Designing a minibinder for an Enterocloster integrase SAM-like N-terminal domain-containing protein

The target is an integrase SAM-like N-terminal domain-containing protein from Enterocloster, with the sequence: MPGEREDEMAKGTEMTFQTVSALRSWLEEKNFWSDSAEAYDEWLQEFFRYNTITVDGEEWDYLDCWELI

The starting minibinder is: SIPIEELSNEELDQAIHDYAFEKASLKIELRKLAEALINGEAEDPEEAIDRMAEIIIRIEELEEILSDLFADRRARRRQ

Co-folded model of the target and the binder:
């Protein structure tokens, strides 16, 4: 039953980056889709509801990601 | 105005969010103004250039404010 697995991929996904620069580039790519700070804020809140970010073995939170942009 | 060190953790986080949100909003406005100038679509090019200069100055101010707030936040996490 191939259609039953997508919910698990949305929960607890850890995004790992080797450097701050790699994370910054990835976040700038996501911000490419937004014409408003509100849309970016909503996207970040939704992302961190289900996912985590690690940079060089250190966990970064929602506000750390605001520092990069 | 309350010194940074007297803010609660929640007040510090709220201040960071509010300033970062303002900075992001200004960066979006700056990009749109630059695009309008490049594409020849600015209604008043001189006014657009003046507004861009104002935005750049405010962004630099916000970067200084945010740098101090994030430094304090990092210091609290190391405690």
């Amino acid at each position: 039953m191939p259609g039953e697995r997508e919910d698990e991929m949305a929960k607890g996904t850890e995004m790992t980056f080797q450097t701050v620069s790699a994370l910054r580039s990835w976040l700038e790519e996501k911000n490419f889709w937004s014409d408003s700070a509100e849309a970016y804020d909503e996207w970040l809140q939704e992302f961190f509801r289900y996912n985590t970010i690690t940079v060089d073995g250190e966990e970064w939170d929602y506000l750390d990601c605001w520092e990069l942009i | 105005s309350i010194p940074i060190e007297e803010l609660s953790n929640e007040e510090l986080d709220q201040a960071i969010h509010d300033y970062a949100f303002e900075k992001a909003s200004l960066k979006i406005e700056l990009r749109k103004l630059a695009e309008a100038l490049i594409n020849g679509e600015a209604e008043d090019p001189e006014e657009a250039i003046d507004r861009m200069a104002e935005i750049i100055i405010r962004i630099e101010e916000l970067e200084e404010i945010l740098s101090d707030l994030f430094a304090d936040r990092r210091a609290r996490r190391r405690q």

All structures and effects described here are predictions from a structural model, plausible but not verified by experiment.

The first variant of the binder is H17→Y + R73→K. H17, on the binder's first helix, hydrogen-bonds to target D41 and Y62 and lies against W66. R73, on its second helix, forms salt bridges with target D61 and D64. Computed binding goes down. The tyrosine loses the hydrogen bond to Y62, and the lysine bridges only to D61. Either loss could matter, and the starting sequence remains the working design.

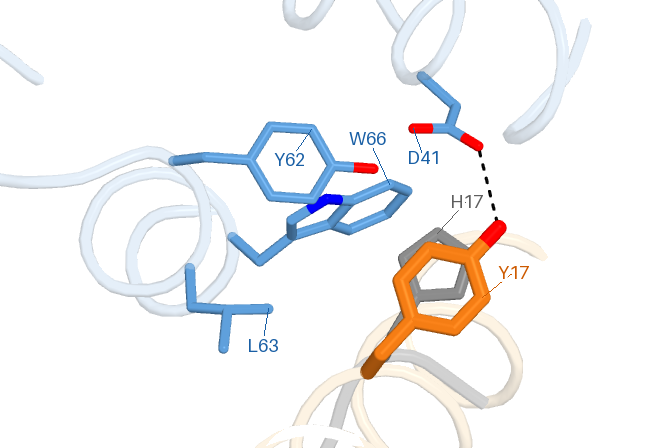
H17→Y beside target D41, Y62, L63 and W66, with the old side chain gray, the new one orange and target residues blue. The close-ups each come from a single predicted structure, whose polar contacts are dashed; some don't hold up in repeat predictions, and the text doesn't count them.

In A20→W + R77→K, the original alanine rests on target W66 and the arginine pairs with target D64. Predicted binding is greatly reduced. The lysine keeps that salt bridge and the tryptophan reaches target Y40 and I69, but binder H17 loses Y62. The large ring may disturb the fit, although its effect is not isolated.

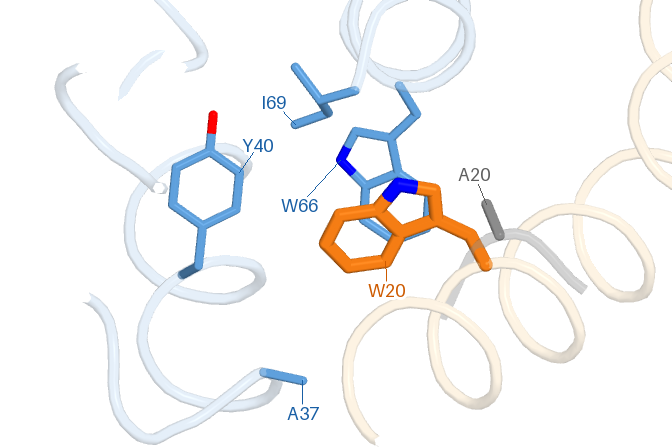
A20→W with target A37, Y40, W66 and I69.

A20→E changes only the alanine that sits against target W66. Computed binding drops. The glutamate still touches W66, but probably pays for bringing a negative charge against a nonpolar ring on an acidic surface. Both replacements are consistent with a preference for a small, uncharged residue here.

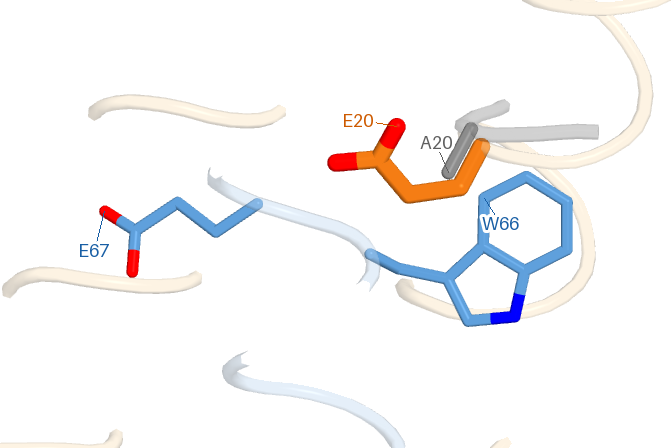
A20→E with target W66 and E67.

Next comes S25→D + F70→I. S25 grazes target A37, while F70, on the second helix, lies across target L63 and E67. Predicted binding is reduced. The aspartate gains a hydrogen bond to the A37 backbone, but the isoleucine misses L63, and binder R31 loses its salt bridge to target D35. Added negative charge near an acidic target may contribute.

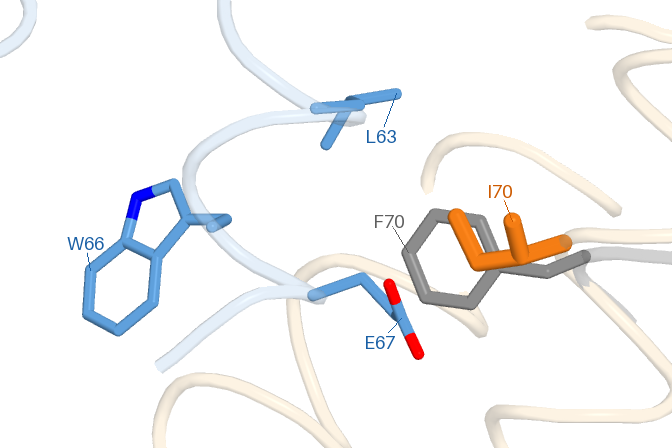
F70→I with target L63, W66 and E67.

I56→P + F70→N pairs a second-helix position that has no stable target contact with the phenylalanine covering target L63 and E67. Computed binding goes up, and this becomes the working design. The asparagine touches only E67. Farther away, binder R31 trades its salt bridge with target D35 for packing and a backbone hydrogen bond at F32, and binder I28 reaches target N31. Proline can bend a helix and might reposition the binder, but neither mutation can be credited alone.

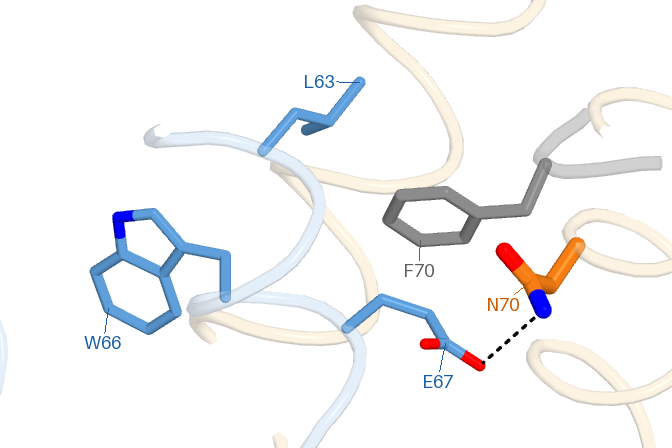
F70→N with target L63, W66 and E67.

R31→L replaces a first-helix arginine that now hydrogen-bonds to the backbone of target F32 and S34 and lies against F32 and W33. Computed binding falls sharply. The leucine makes no lasting contact, and binder I28 and K32 lose contacts with target S34 and D35, respectively. Arginine probably suits this site because its long chain packs while its tip donates hydrogen bonds to backbone carbonyls, which leucine cannot do.

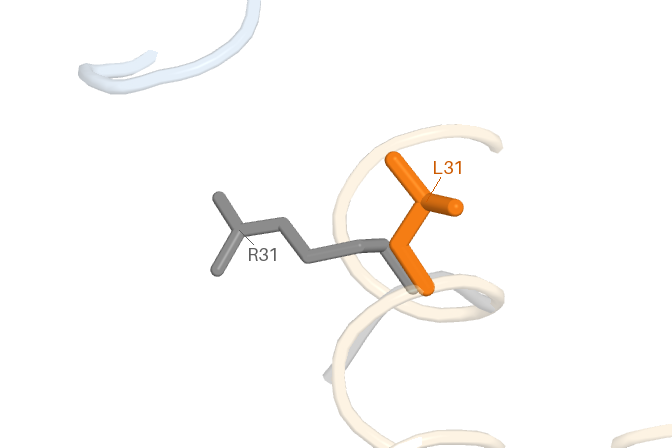
R31→L, with the old binder laid onto the new pose and no target residue close enough to draw.

In Y19→F + I28→N, both on the first helix, the tyrosine has no regular contact with the target, whereas the isoleucine nestles against target N31, S34 and S36. Predicted binding is much reduced. The phenylalanine also stays clear of the target, the asparagine only brushes S34 and S36, and binder R31 loses target W33. Position 28 is the likelier cause.

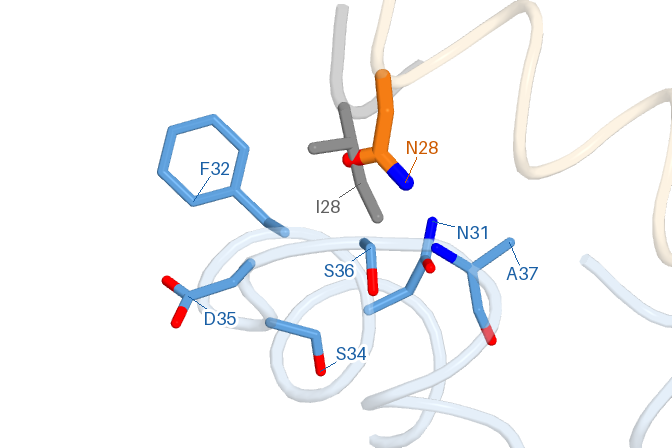
I28→N with target N31, F32, S34, D35, S36 and A37.

A15→Y + F21→L alters a first-helix alanine outside the interface and a phenylalanine that contacts target A37, E38 and W66. Computed binding goes down. The tyrosine finds no partner, and the leucine exchanges E38 for D41. Binder H17 and I28 also lose some packing, suggesting a looser fit along the helix.

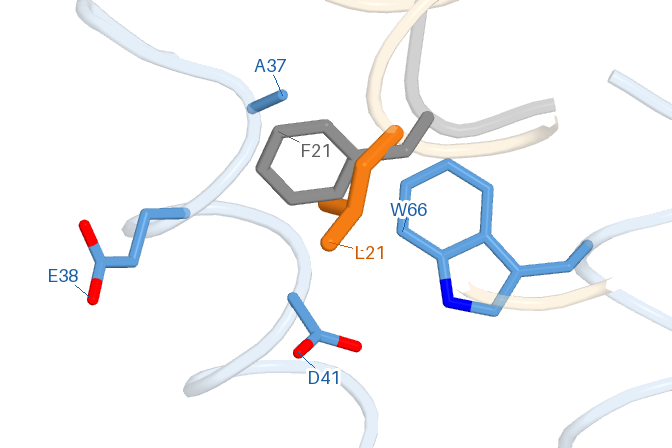
F21→L with target A37, E38, D41 and W66.

I28→N is then tried alone, replacing the isoleucine that meets target N31, S34 and S36. The result is a large drop in computed binding, so Y19→F is not needed to explain the earlier one. The asparagine merely skims target D35, and binder R31 again loses W33. Although this patch is polar, it seems to favor a branched nonpolar side chain that fills the space beside the loop.

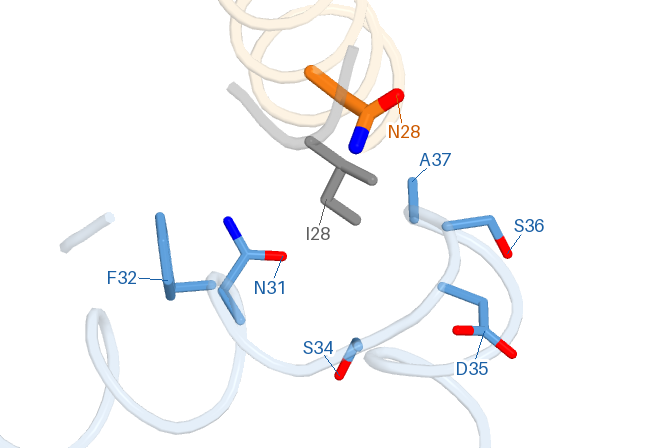
I28→N with target N31, F32, S34, D35, S36 and A37.

F21→L by itself removes the ring that spans target A37, E38 and W66. Predicted binding is reduced. The leucine again keeps A37 and W66 while swapping E38 for D41. A broad, flat ring probably covers this surface better than a smaller aliphatic group.

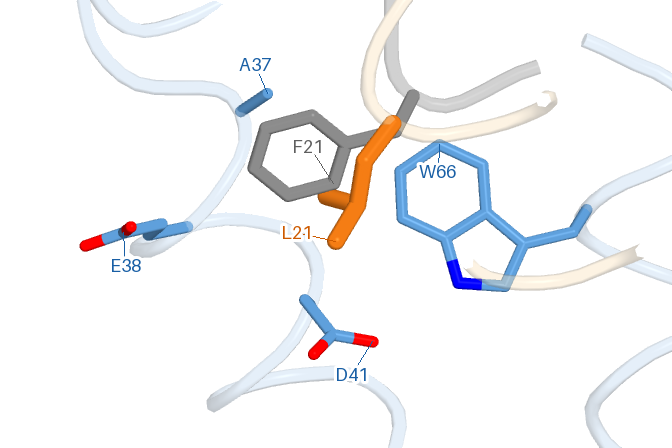
F21→L with target A37, E38, D41 and W66.

S25→N + K27→S changes the serine at the edge of target A37 and a first-helix lysine that hydrogen-bonds to the backbone of target I69. Computed binding goes down steeply. The asparagine remains marginal, the new serine makes no stable contact, and binder R31 loses target F32. Serine is probably too short to replace the lysine, though the two mutations are not separated.

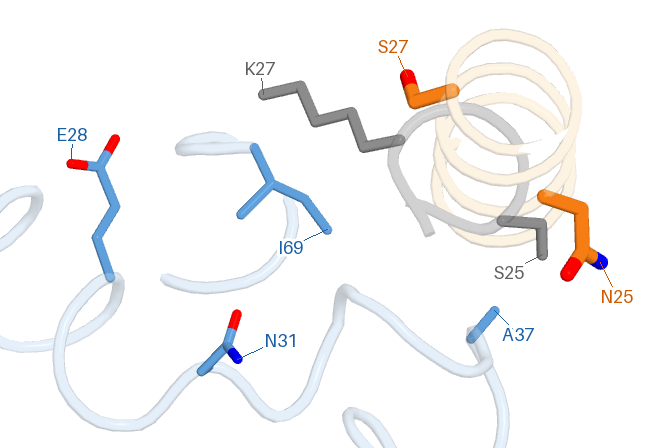
S25→N + K27→S with target E28, N31, A37 and I69.

R31→V + R73→K replaces two arginines, one bound along target F32, W33 and S34, the other paired with target D61 and D64. Predicted binding is greatly reduced. The model cannot place this binder with confidence, so its contacts cannot be interpreted. Given the effect of R31→L, losing R31 may be enough, but the lysine could add to it.

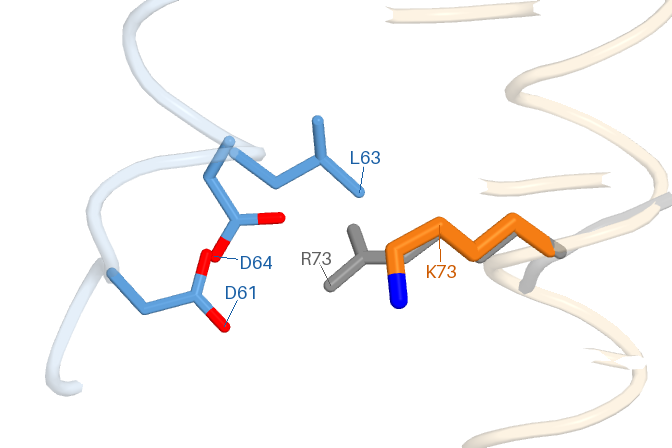
R73→K with target D61, L63 and D64, the variant being laid onto the working design's pose.

L37→V shortens a first-helix residue that has no persistent contact with the target. Predicted binding is essentially unchanged, and the mutation is not kept. The valine also stays out of the interface, which probably explains the tolerance.

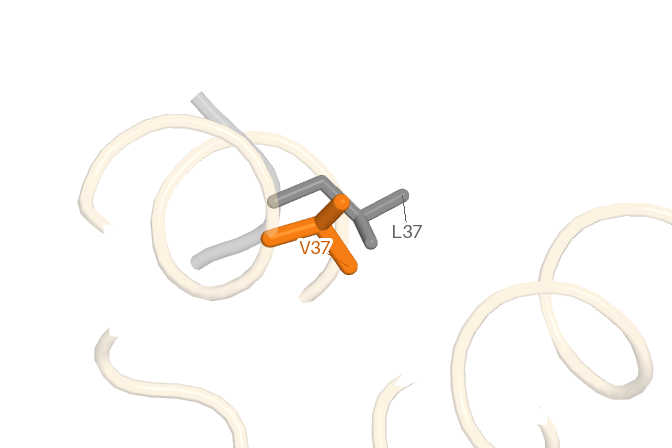
L37→V, with no target residue close enough to draw.

F21→L + N70→F replaces the ring on target A37, E38 and W66 and the asparagine beside target E67. Computed binding stays about level, and the working design is retained. The leucine sits as before, while the restored F70 packs against W66 and E67. Since F21→L alone is unfavorable, F70 appears to compensate, which cautions against crediting the earlier gain to asparagine.

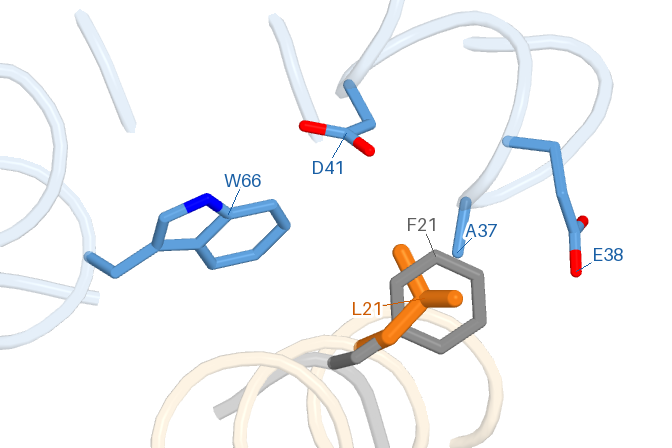
F21→L with target A37, E38, D41 and W66.

In I16→F + K27→F, the first-helix isoleucine touches target L63 and E67, and the lysine bonds to the target I69 backbone. Computed binding falls a long way. F16 keeps the same partners, but F27 gives up the hydrogen bond and lies against target W33, while binder R31 loses F32. This resembles the variant containing K27→S and suggests that the lysine helps position this end of the helix, although F16 may share the responsibility.

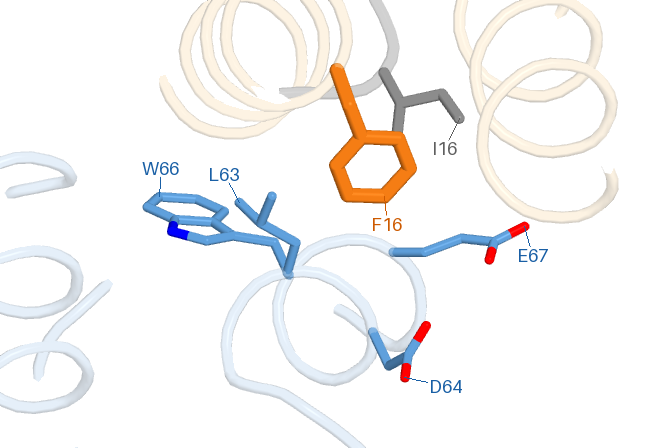
I16→F with target L63, D64, W66 and E67.

D72→E lengthens a second-helix residue that makes no stable target contact. Predicted binding is improved, and the variant becomes the working design. The glutamate does not engage the target either, so contacts do not explain the gain. Glutamate favors helices more than aspartate does and may steady the segment carrying binder R73.

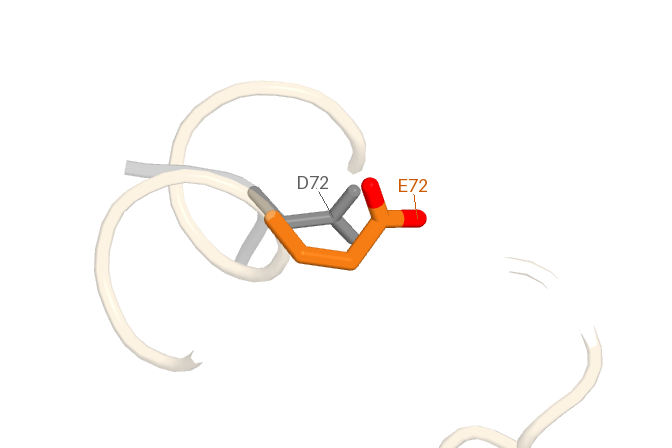
D72→E, with no target residue close enough to draw.

A24→L + S25→A changes first-helix neighbors, an alanine against target W66 and the serine skirting target A37. Computed binding goes down. The new alanine remains peripheral, while the leucine spreads onto target W33, A37, Y40 and I69. Binder I16 and I28 lose contacts on either side, so the extra bulk may prop the helix away from the target, though S25→A is not tested alone.

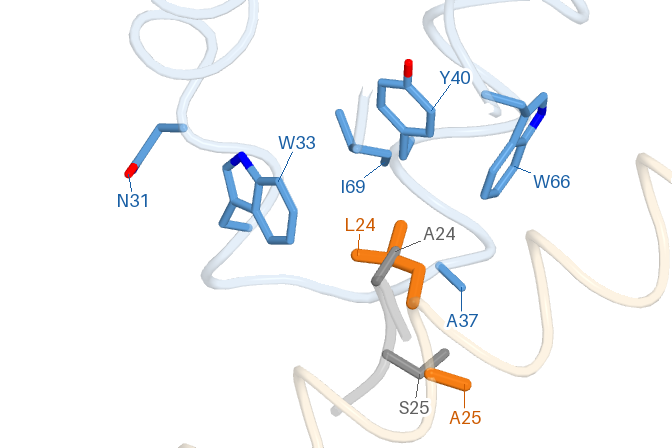
A24→L + S25→A with target N31, W33, A37, Y40, W66 and I69.

The best design overall carries I56→P + F70→N + D72→E. Its predicted binding is improved over the start, and its interface is modelled with confidence. Its sequence is: SIPIEELSNEELDQAIHDYAFEKASLKIELRKLAEALINGEAEDPEEAIDRMAEIPIRIEELEEILSDLNAERRARRRQ

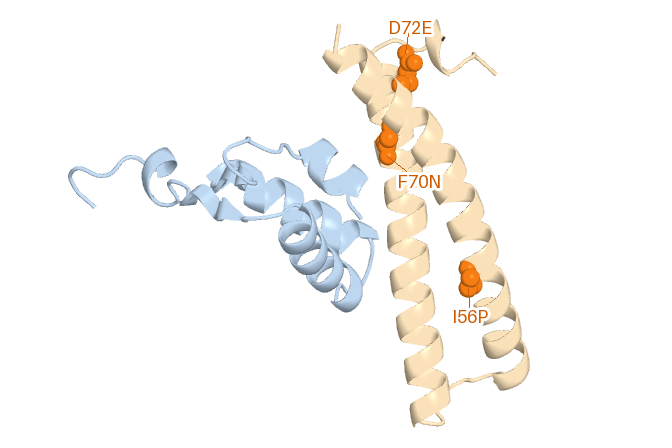
The final complex, with the target pale blue, the binder pale orange and side chains that differ from the start as orange spheres.

The predictions favor a binder whose first helix lies closely across target W66 and grips the stretch from N31 to S36. Single mutations give the clearest support to an arginine at binder position 31 for backbone hydrogen bonds, a branched nonpolar residue at 28, an aromatic ring at 21 and a small, uncharged residue at 20. Paired mutations suggest, less firmly, keeping alanine at 24, histidine at 17 beside target Y62, and lysine at 27 for the target I69 backbone. On the second helix, R73 and R77 complement the target's acidic patch of D61, D64 and E67, while position 70 accommodates asparagine or phenylalanine.

The same predictions argue against bulk or negative charge facing W66, and against trading the long hydrogen-bond donors for short or nonpolar side chains. Extra contacts at one position can coincide with losses along the helix, and both gains involve a residue outside the interface, so positions that may shape the binder's helices also deserve attention.